An arginine on one helix of the target, the speckle-type POZ protein B-like of Uloborus diversus, stood out in this site: the starting antibody Fv met it with an aspartate and two aromatic rings. Beside it lay a hydrophobic patch bordered by acidic residues. All structures and outcomes here were computed, and none was checked at the bench.

Target, possibly a single domain: MFVSNLKENQENVVDLIDMDSTVAKAMLLYIYTREVDALSPEKTLELYVAADRYMLTELKEECRQYLSENMSSENVGEVFEIAELHSDDVLLKAAKNFFARNVKSILESEAWKEYSAQKPSPSVELLSYAIASNDLFCLK

Starting Fv: VH: EVQLVESGGGLVQPGGSLRLSCAASGFDIYFYGMHWVRQATGKGLEWVSGIDYFGEKYYPDSVKGRFTISRENAKNSLYLQMNSLRAGDTAVYYCARSPRFLTKRSRGMDVWGQGTTVTVSS VL: DIQMTQSPSTLSASVGDRVTITCRASQSIGKALAWYQQKPGKAPKLLIYKASNLESGVPSRFSGSGSGTEFTLTISSLQPDDFATYYCKQSLIGNTFGQGTKVEIK

The predicted pose of the binder on its target:
């Protein structure tokens, strides 16, 4: 089973040689060695998506754990949407809580200004969560 | 080799329908934003639809409600369903790829097909 | 919708000339602008993204500048291969191309 899964994933990875070279190297490293390379949060999110696509469940879980603890204003919107798409409740909660705790600095960032112009529905959802979370704290 | 190949163009009467296909090779469209861009003879480029990694579909007002973009990841293919066609829809239709959603949001369309011609005429 | 206006519509130039094309957005788009080159009968080719970043394989005589509402594509020394039509495109909200600038041999 494990060897068979590696063969299938190697064939799919070869078909996708144009993926980002850092992400491709990290995925190949995992396939051949089971080691998980240290990447930036942005590259780790890309690796998460690739791991899901090619059914590398353990790699996806490693990426989830890293992302849950290492978000930024540059990627919180994408992490939220990816967590929703993949029904990843752990990552979804982490993204919502990161946004709520950092709402002021995120709203001031250029990354968020661009994201919210392009993605109004997820942006409203994140803002609504942050308002509700902060209002509940204030009412105590 | 990274390539996009459009098909399904042809002659159609006003009010008719047509479905365009775009076959991708050398990359997995699952990871990319995909677009349709048209160009009437002697005219400029006009973006007419996009679909992102999350499956969200985008249209300008000129085609909204008449055109539907879709993709079939298992066949590595993009589609454009065009309904209620008008003479003003006559153009060459290009399939285009935007960069992976995670690298840069505003990176432009880096891979284009050769186009397929749609003629809407009585 | 964000409107994109290019100037000039047509430009006659000789090999070796410095060519400048301008693109104006109807509202601020930050740096969400790309430049494309199109030759007759061919699909467009990406030259510049995020206003000033050169796409891989594009000659260094091409450069882009600007942010907000005003953007410029510059060809520092025009070559025979550069006679083409050039388009800007915004990507902040949807996608909107400028009407194009045709660069013709004088």
């Amino acid at each position: 089973m494990f060897v068979s899964n590696l063969k299938e994933n190697q064939e799919n990875v070869v078909d996708l040689i144009d993926m980002d070279s850092t992400v491709a190297k990290a995925m190949l490293l995992y396939i051949y060695t089971r080691e998980v390379d240290a990447l930036s949060p942005e590259k780790t999110l890309e690796l998460y998506v690739a791991a899901d696509r090619y059914m590398l469940t353990e790699l996806k879980e490693e990426c989830r754990q890293y992302l849950s603890e290492n978000m930024s204003s540059e990627n919180v919107g994408e992490v939220f949407e990816i967590a929703e798409l993949h029904s990843d409740d752990v990552l979804l909660k982490a993204a919502k809580n990161f946004f709520a705790r950092n709402v002021k600095s995120i709203l001031e960032s250029e990354a968020w200004k661009e994201y919210s112009a392009q993605k109004p529905s997820p942006s409203v959802e994140l803002l609504s969560y942050a308002i509700a979370s902060n209002d509940l704290f204030c009412l105590k | 080799e990274v390539q996009l190949v459009e098909s399904g163009g042809g002659l159609v009467q006003p009010g008719g329908s047509l479905r365009l296909s775009c076959a991708a090779s050398g990359f997995d469209i699952y990871f990319y934003g995909m677009h349709w861009v048209r160009q009437a003879t002697g005219k400029g480029l006009e973006w007419v639809s996009g679909i992102d990694y999350f499956g969200e579909k985008y249209y300008p007002d000129s085609v909204k409600g008449r055109f539907t973009i879709s993709r079939e990841n298992a066949k590595n293919s993009l589609y454009l369903q065009m309904n209620s066609l008008r003479a003003g829809d006559t153009a060459v239709y290009y399939c285009a790829r935007s960069p992976r959603f995670l690298t840069k949001r505003s990176r432009g369309m880096d891979v284009w097909g050769q186009g397929t011609t749609v003629t809407v005429s009585s | 919708d964000i409107q994109m206006t290019q100037s000039p519509s047509t430009l006659s130039a000789s090999v070796g000339d410095r060519v400048t094309i301008t693109c104006r957005a109807s509202q601020s788009i930050g740096k969400a602008l790309a430049w494309y080159q199109q030759k007759p009968g061919k699909a467009p080719k990406l030259l510049i993204y995020k206003a000033s970043n050169l796409e891989s394989g594009v000659p260094s005589r091409f450069s882009g500048s600007g942010s907000g509402t005003e953007f410029t594509l510059t060809i520092s020394s025009l070559q025979p291969d550069d006679f083409a039509t050039y388009y800007c495109k915004q990507s902040l909200i949807g996608n909107t191309f400028g009407q194009g600038t045709k660069v013709e041999i004088k």

Numbering is sequential along each chain, without an antibody scheme. Residues marked heavy or light are the binder's.

### Heavy K104->N

The heavy K104->N candidate was predicted to associate with the target more readily than the starting design, and the change was kept. Neither side chain made a lasting target contact from this CDR-H3 position, so the contacts did not explain the gain.

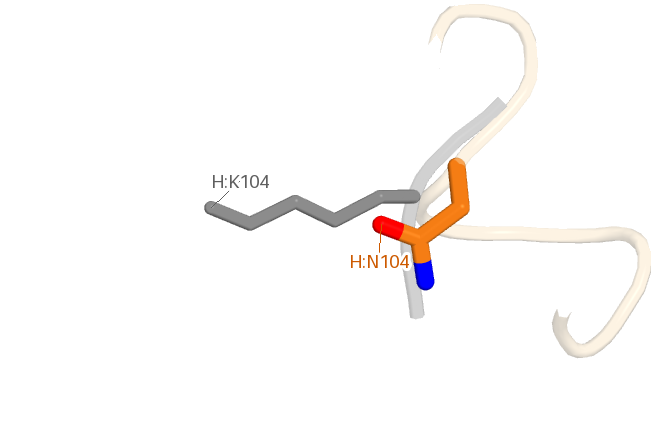
Heavy K104->N, with the old side chain gray and the new one orange; target residues, blue in close-ups, were too distant to draw. Throughout, dashed lines are the polar contacts of just the one model drawn; some don't hold up in repeat predictions, and the text doesn't count them.

### Heavy Y30->R and L102->N

With heavy Y30->R and L102->N, predicted recognition was far poorer than for the best design so far, and both were dropped. The tyrosine had rested against target R53, and the leucine against target L45 and E46. No reliable pose emerged. Facing arginine with arginine, or making a greasy contact polar, could each have hurt.

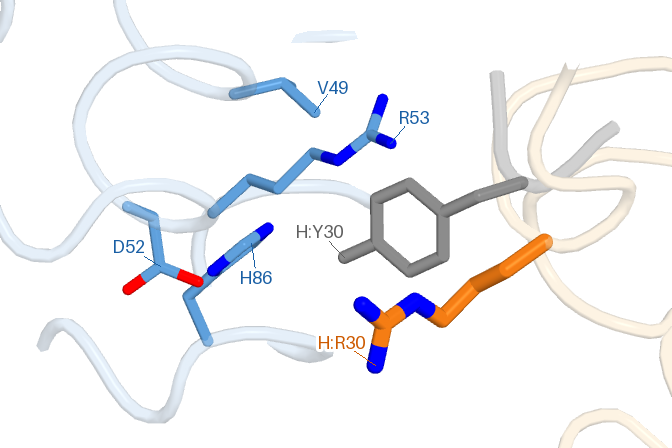
Heavy Y30->R with target V49, R53 and H86.

### Heavy D28->P, Y53->F, F54->M and R105->N

Together, heavy D28->P, Y53->F, F54->M and R105->N severely compromised predicted affinity and were discarded. The binding geometry became uncertain. The set removed the groups that had formed salt bridges to target R53 and E78, the hydroxyl of a tyrosine hydrogen-bonded to target H86, and the ring covering target I82 and L85. No single loss could be blamed.

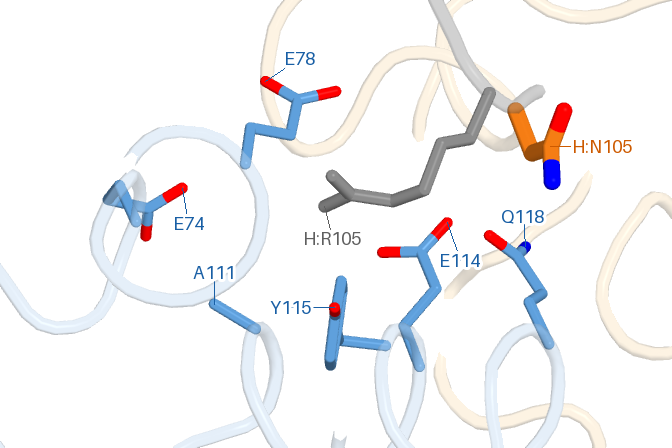
Heavy R105->N with target E78, Y115 and Q118.

### Heavy Y53->N, F101->R, T103->H and light S91->H

For modelled binding, combining heavy Y53->N, F101->R and T103->H with light S91->H was highly detrimental, and none was kept. The two rings had covered target V49, I82 and L85, while heavy T103 and light S91 had hydrogen-bonded to target E42 and Q118, respectively. The candidate could not be placed reliably; plausibly, polar side chains suited the hydrophobic patch poorly.

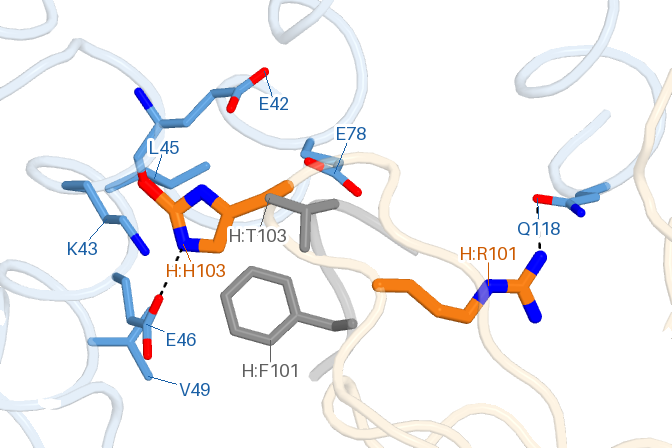
Heavy F101->R and T103->H with target E42, L45, E46 and V49.

### Heavy F101->L, T103->S, N104->E and D110->A

A candidate carrying heavy F101->L, T103->S, N104->E and D110->A was expected to bind about as readily as the best design so far, which stayed in place. Leucine kept the ring's contact with target I82 but lost V49, and serine lost threonine's hydrogen bond to target E42. The other two positions made no stable contact. Heavy L102 gained target E78 while heavy R105 left Y115, so small shifts may have cancelled.

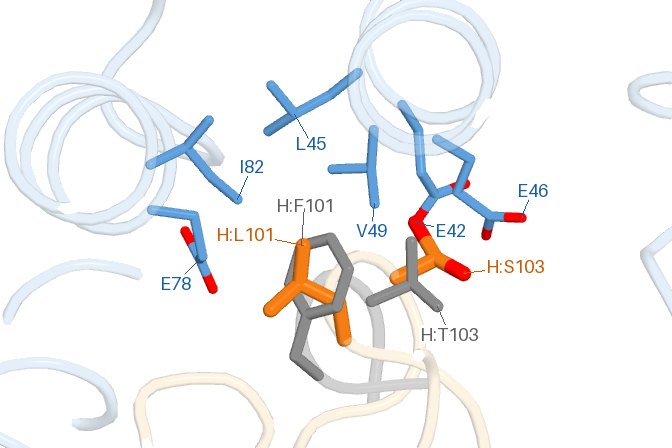
Heavy F101->L and T103->S with target E42, V49 and I82.

### Heavy Y30->R and F54->A

With heavy Y30->R and F54->A, computed recognition was much poorer, and the pair was dropped. There was no dependable pose, but alanine could hardly have replaced a ring spanning target E81, I82 and L85. The arginine again replaced a tyrosine lying against target R53, so either change could have been responsible.

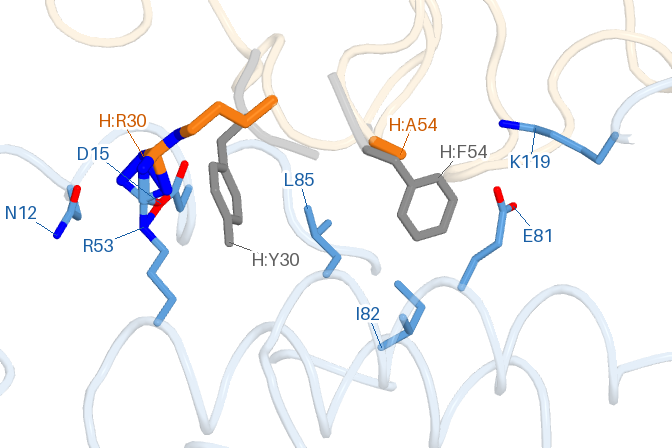
Heavy F54->A and Y30->R with target R53, E81, I82 and L85.

### Heavy G26->N and light L92->T

Heavy G26->N with light L92->T sharply reduced predicted affinity, and neither was retained. The glycine had only grazed target D18, whereas the leucine had lain against target E114 and A117, with a backbone hydrogen bond to Q118. The new pose was unresolved. Shorter, branched threonine may have packed poorly, or CDR-H1 may have needed glycine's flexibility.

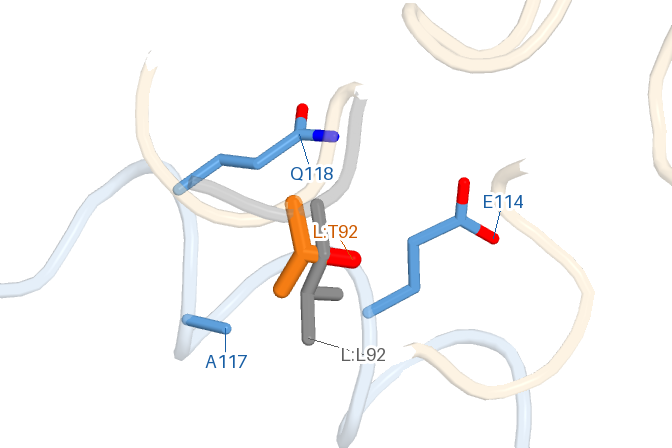
Light L92->T with target E114, A117 and Q118.

### Heavy F101->M and light G30->Y

As far as predicted binding went, heavy F101->M with light G30->Y was beneficial, and both were carried forward. Methionine held target V49 but gave up I82. In CDR-L1, tyrosine reached target E110, K113 and E114, where glycine had made no lasting contact. Target D18 also gained a hydrogen bond from heavy Y32 and a salt bridge from heavy R97. The added aromatic surface was a likely contributor, though never isolated.

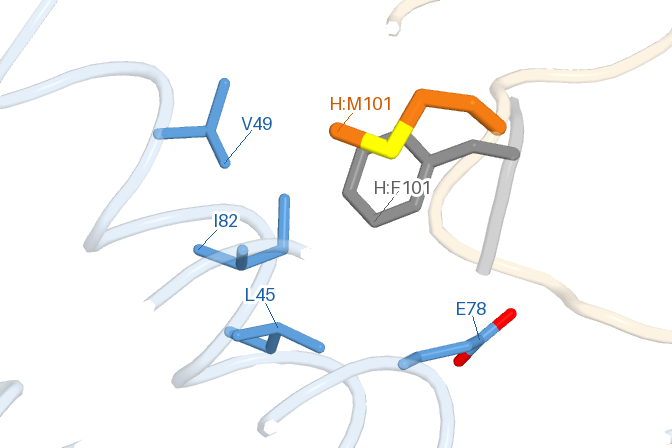
Heavy F101->M with target L45, V49 and I82.

### Heavy F27->Y, T103->S, D110->A and light A32->L

Adding heavy F27->Y, T103->S and D110->A plus light A32->L gave a candidate predicted to associate more readily, and it became the best design so far. Leucine settled against target E114 and Q118, where alanine had merely brushed E114, perhaps filling a gap. The three new heavy residues made no steady contact, so the old ring's packing on target D18 was lost. Elsewhere, heavy D28 gained a hydrogen bond to target Y54, and heavy R100 a salt bridge to target E42, albeit near the like-charged K43.

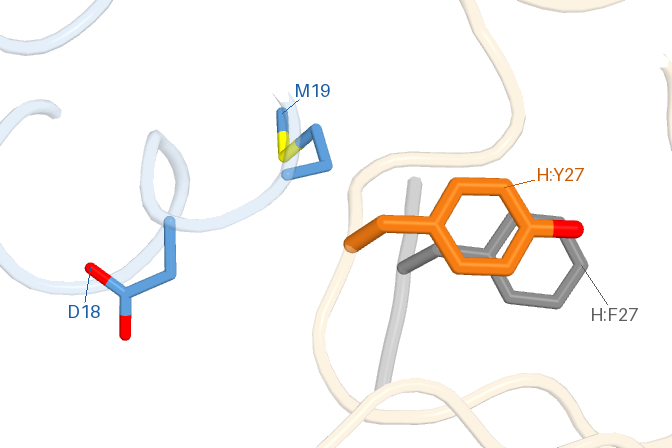
Heavy F27->Y with target D18 and M19.

### Heavy F54->W

In the heavy F54->W candidate, modelled recognition was far poorer, so phenylalanine stayed. Tryptophan touched the same target residues, E81, I82 and L85, but heavy D28 lost its hydrogen bond to target Y54. The bulkier CDR-H2 ring may have shifted the fit, although the contacts hardly accounted for so large a drop.

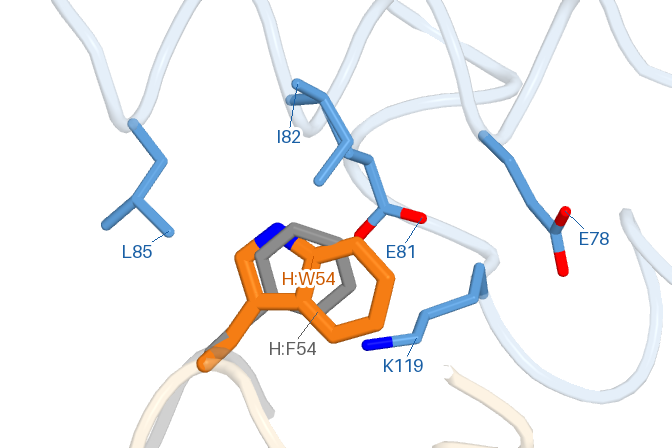
Heavy F54->W with target E81, I82 and L85.

### Light L32->I

Light L32->I left predicted affinity about the same and was not adopted. Isoleucine kept target E114 but lost Q118, against which light L92 now packed, possibly compensating.

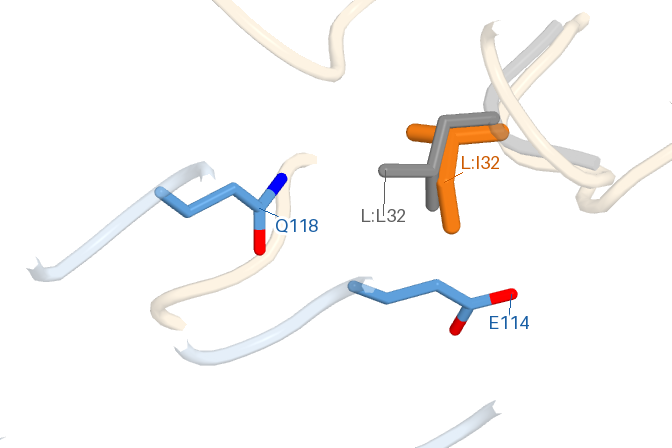
Light L32->I with target E114 and Q118.

### Heavy E56->D and S106->N

For computed binding, heavy E56->D with S106->N was beneficial, and both were kept. Where glutamate had lacked a steady partner, aspartate formed a salt bridge with target K119, despite sitting near target E81. Asparagine turned serine's glancing contact with target Q118 into a hydrogen bond. Either polar link could have supplied the gain.

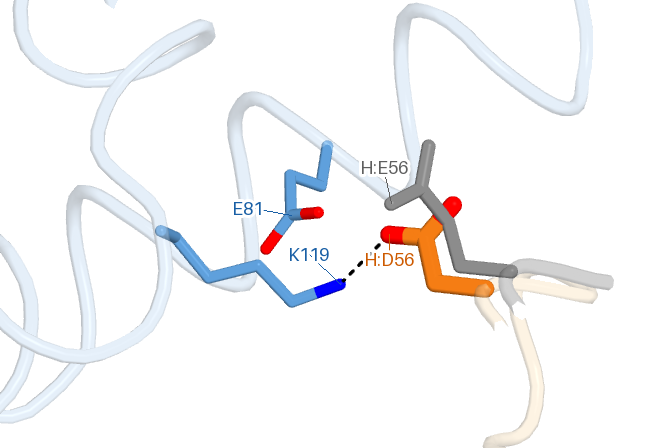
Heavy E56->D with target E81 and K119.

### Heavy Y32->H and L102->K

The candidate with heavy Y32->H and L102->K was predicted to bind far less readily and was set aside. Tyrosine and histidine both only skimmed the target's D18 loop. Leucine had nestled against target L45, E46 and V49, whereas lysine lay against target E78 and Y115. Losing that hydrophobic packing seemed the likelier cause, though the changes were not separated.

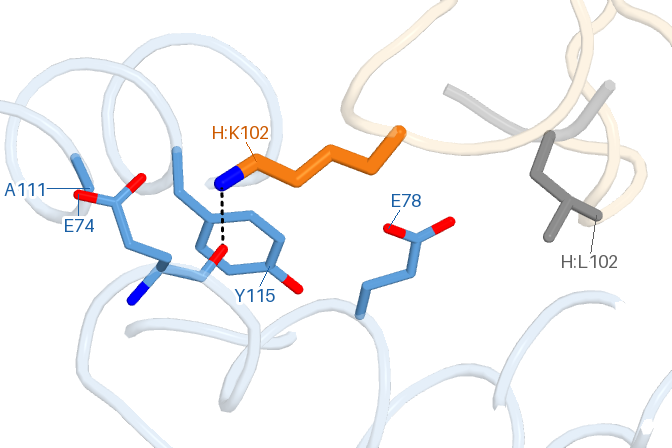
Heavy L102->K with target E78 and Y115, the old binder overlaid on the new pose.

### Light K31->R and L32->S

With light K31->R and L32->S, predicted recognition was essentially intact, and the best design so far stood. Serine gave up most of leucine's packing on target E114. That glutamate, only grazed by the lysine, gained a backbone hydrogen bond with light R31 and a hydrogen bond from heavy N106, perhaps an even trade.

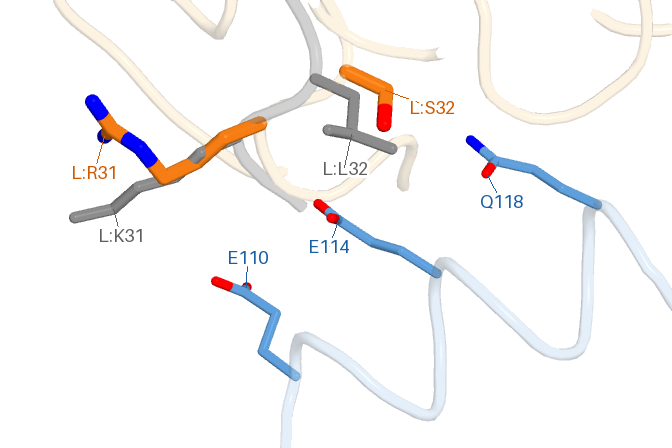
Light K31->R and L32->S with target E110, E114 and Q118.

### Heavy M101->L

Heavy M101->L compromised predicted affinity and was dropped. By this stage methionine lay against target M19 and E46, while leucine met target E78 instead. Leucine had been tolerated in place of phenylalanine in an earlier combination, but here a flexible, unbranched chain may have fitted better.

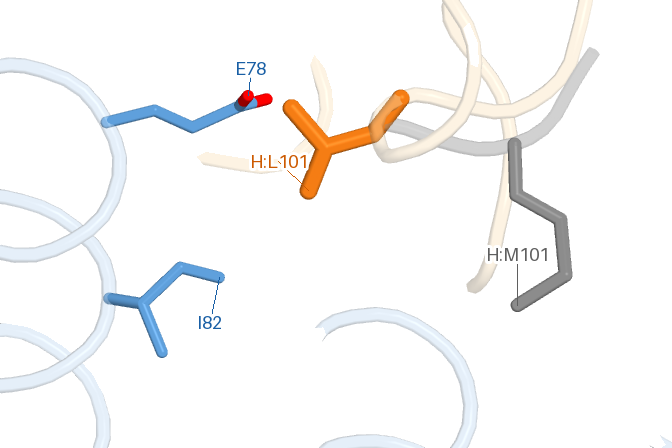
Heavy M101->L with target E78 and I82, the old binder overlaid on the new pose.

### Heavy D28->S and S103->T

For modelled binding, heavy D28->S with S103->T was detrimental, and neither was kept. Aspartate's salt bridge to target R53 and hydrogen bond to Y54 gave way to a backbone hydrogen bond with target D18. Heavy F31 also lost target A50, R53 and Y54, suggesting that the aspartate had helped seat CDR-H1. Threonine packed against target E42, where serine had only brushed target E78.

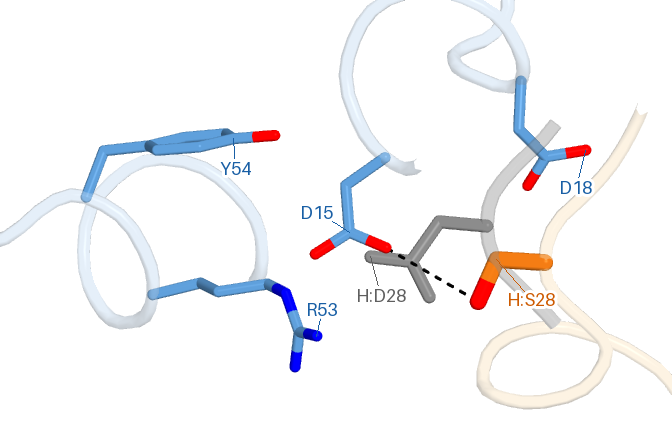
Heavy D28->S with target D18, R53 and Y54.

### The final design and the target's preferences

The best design overall, predicted to bind far better than the start, carried heavy F27->Y, E56->D, F101->M, T103->S, K104->N, S106->N and D110->A, with light G30->Y and A32->L.

Final Fv: VH: EVQLVESGGGLVQPGGSLRLSCAASGYDIYFYGMHWVRQATGKGLEWVSGIDYFGDKYYPDSVKGRFTISRENAKNSLYLQMNSLRAGDTAVYYCARSPRMLSNRNRGMAVWGQGTTVTVSS VL: DIQMTQSPSTLSASVGDRVTITCRASQSIYKLLAWYQQKPGKAPKLLIYKASNLESGVPSRFSGSGSGTEFTLTISSLQPDDFATYYCKQSLIGNTFGQGTKVEIK

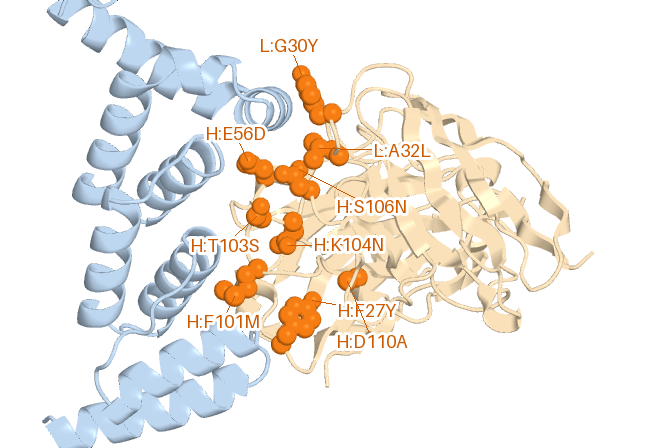
The final complex, with the target pale blue, the binder pale orange and side chains differing from the start as orange spheres.

The predictions favored a hydrophobic center: aromatic heavy F31, Y53 and F54 over target V49, I82 and L85, with leucine at heavy 102 and methionine at heavy 101. Around target R53, they favored an acid at heavy 28 and a ring at heavy 30. At the other edge, the preferred design met target K119 with heavy D52, D56 and Y58, and target Q118 with heavy N106, while light Y30 and L92 covered the helix around target E114. Light 32 was more forgiving.

The clearest things to avoid were tryptophan at heavy 54 and leucine in place of heavy M101, each tested alone. Combined changes also argued against polar or charged residues in the hydrophobic center, arginine at heavy 30 and loss of heavy D28. Despite the target's many acidic residues, no candidate that traded hydrophobic packing for a positive charge at the same position was predicted to bind better.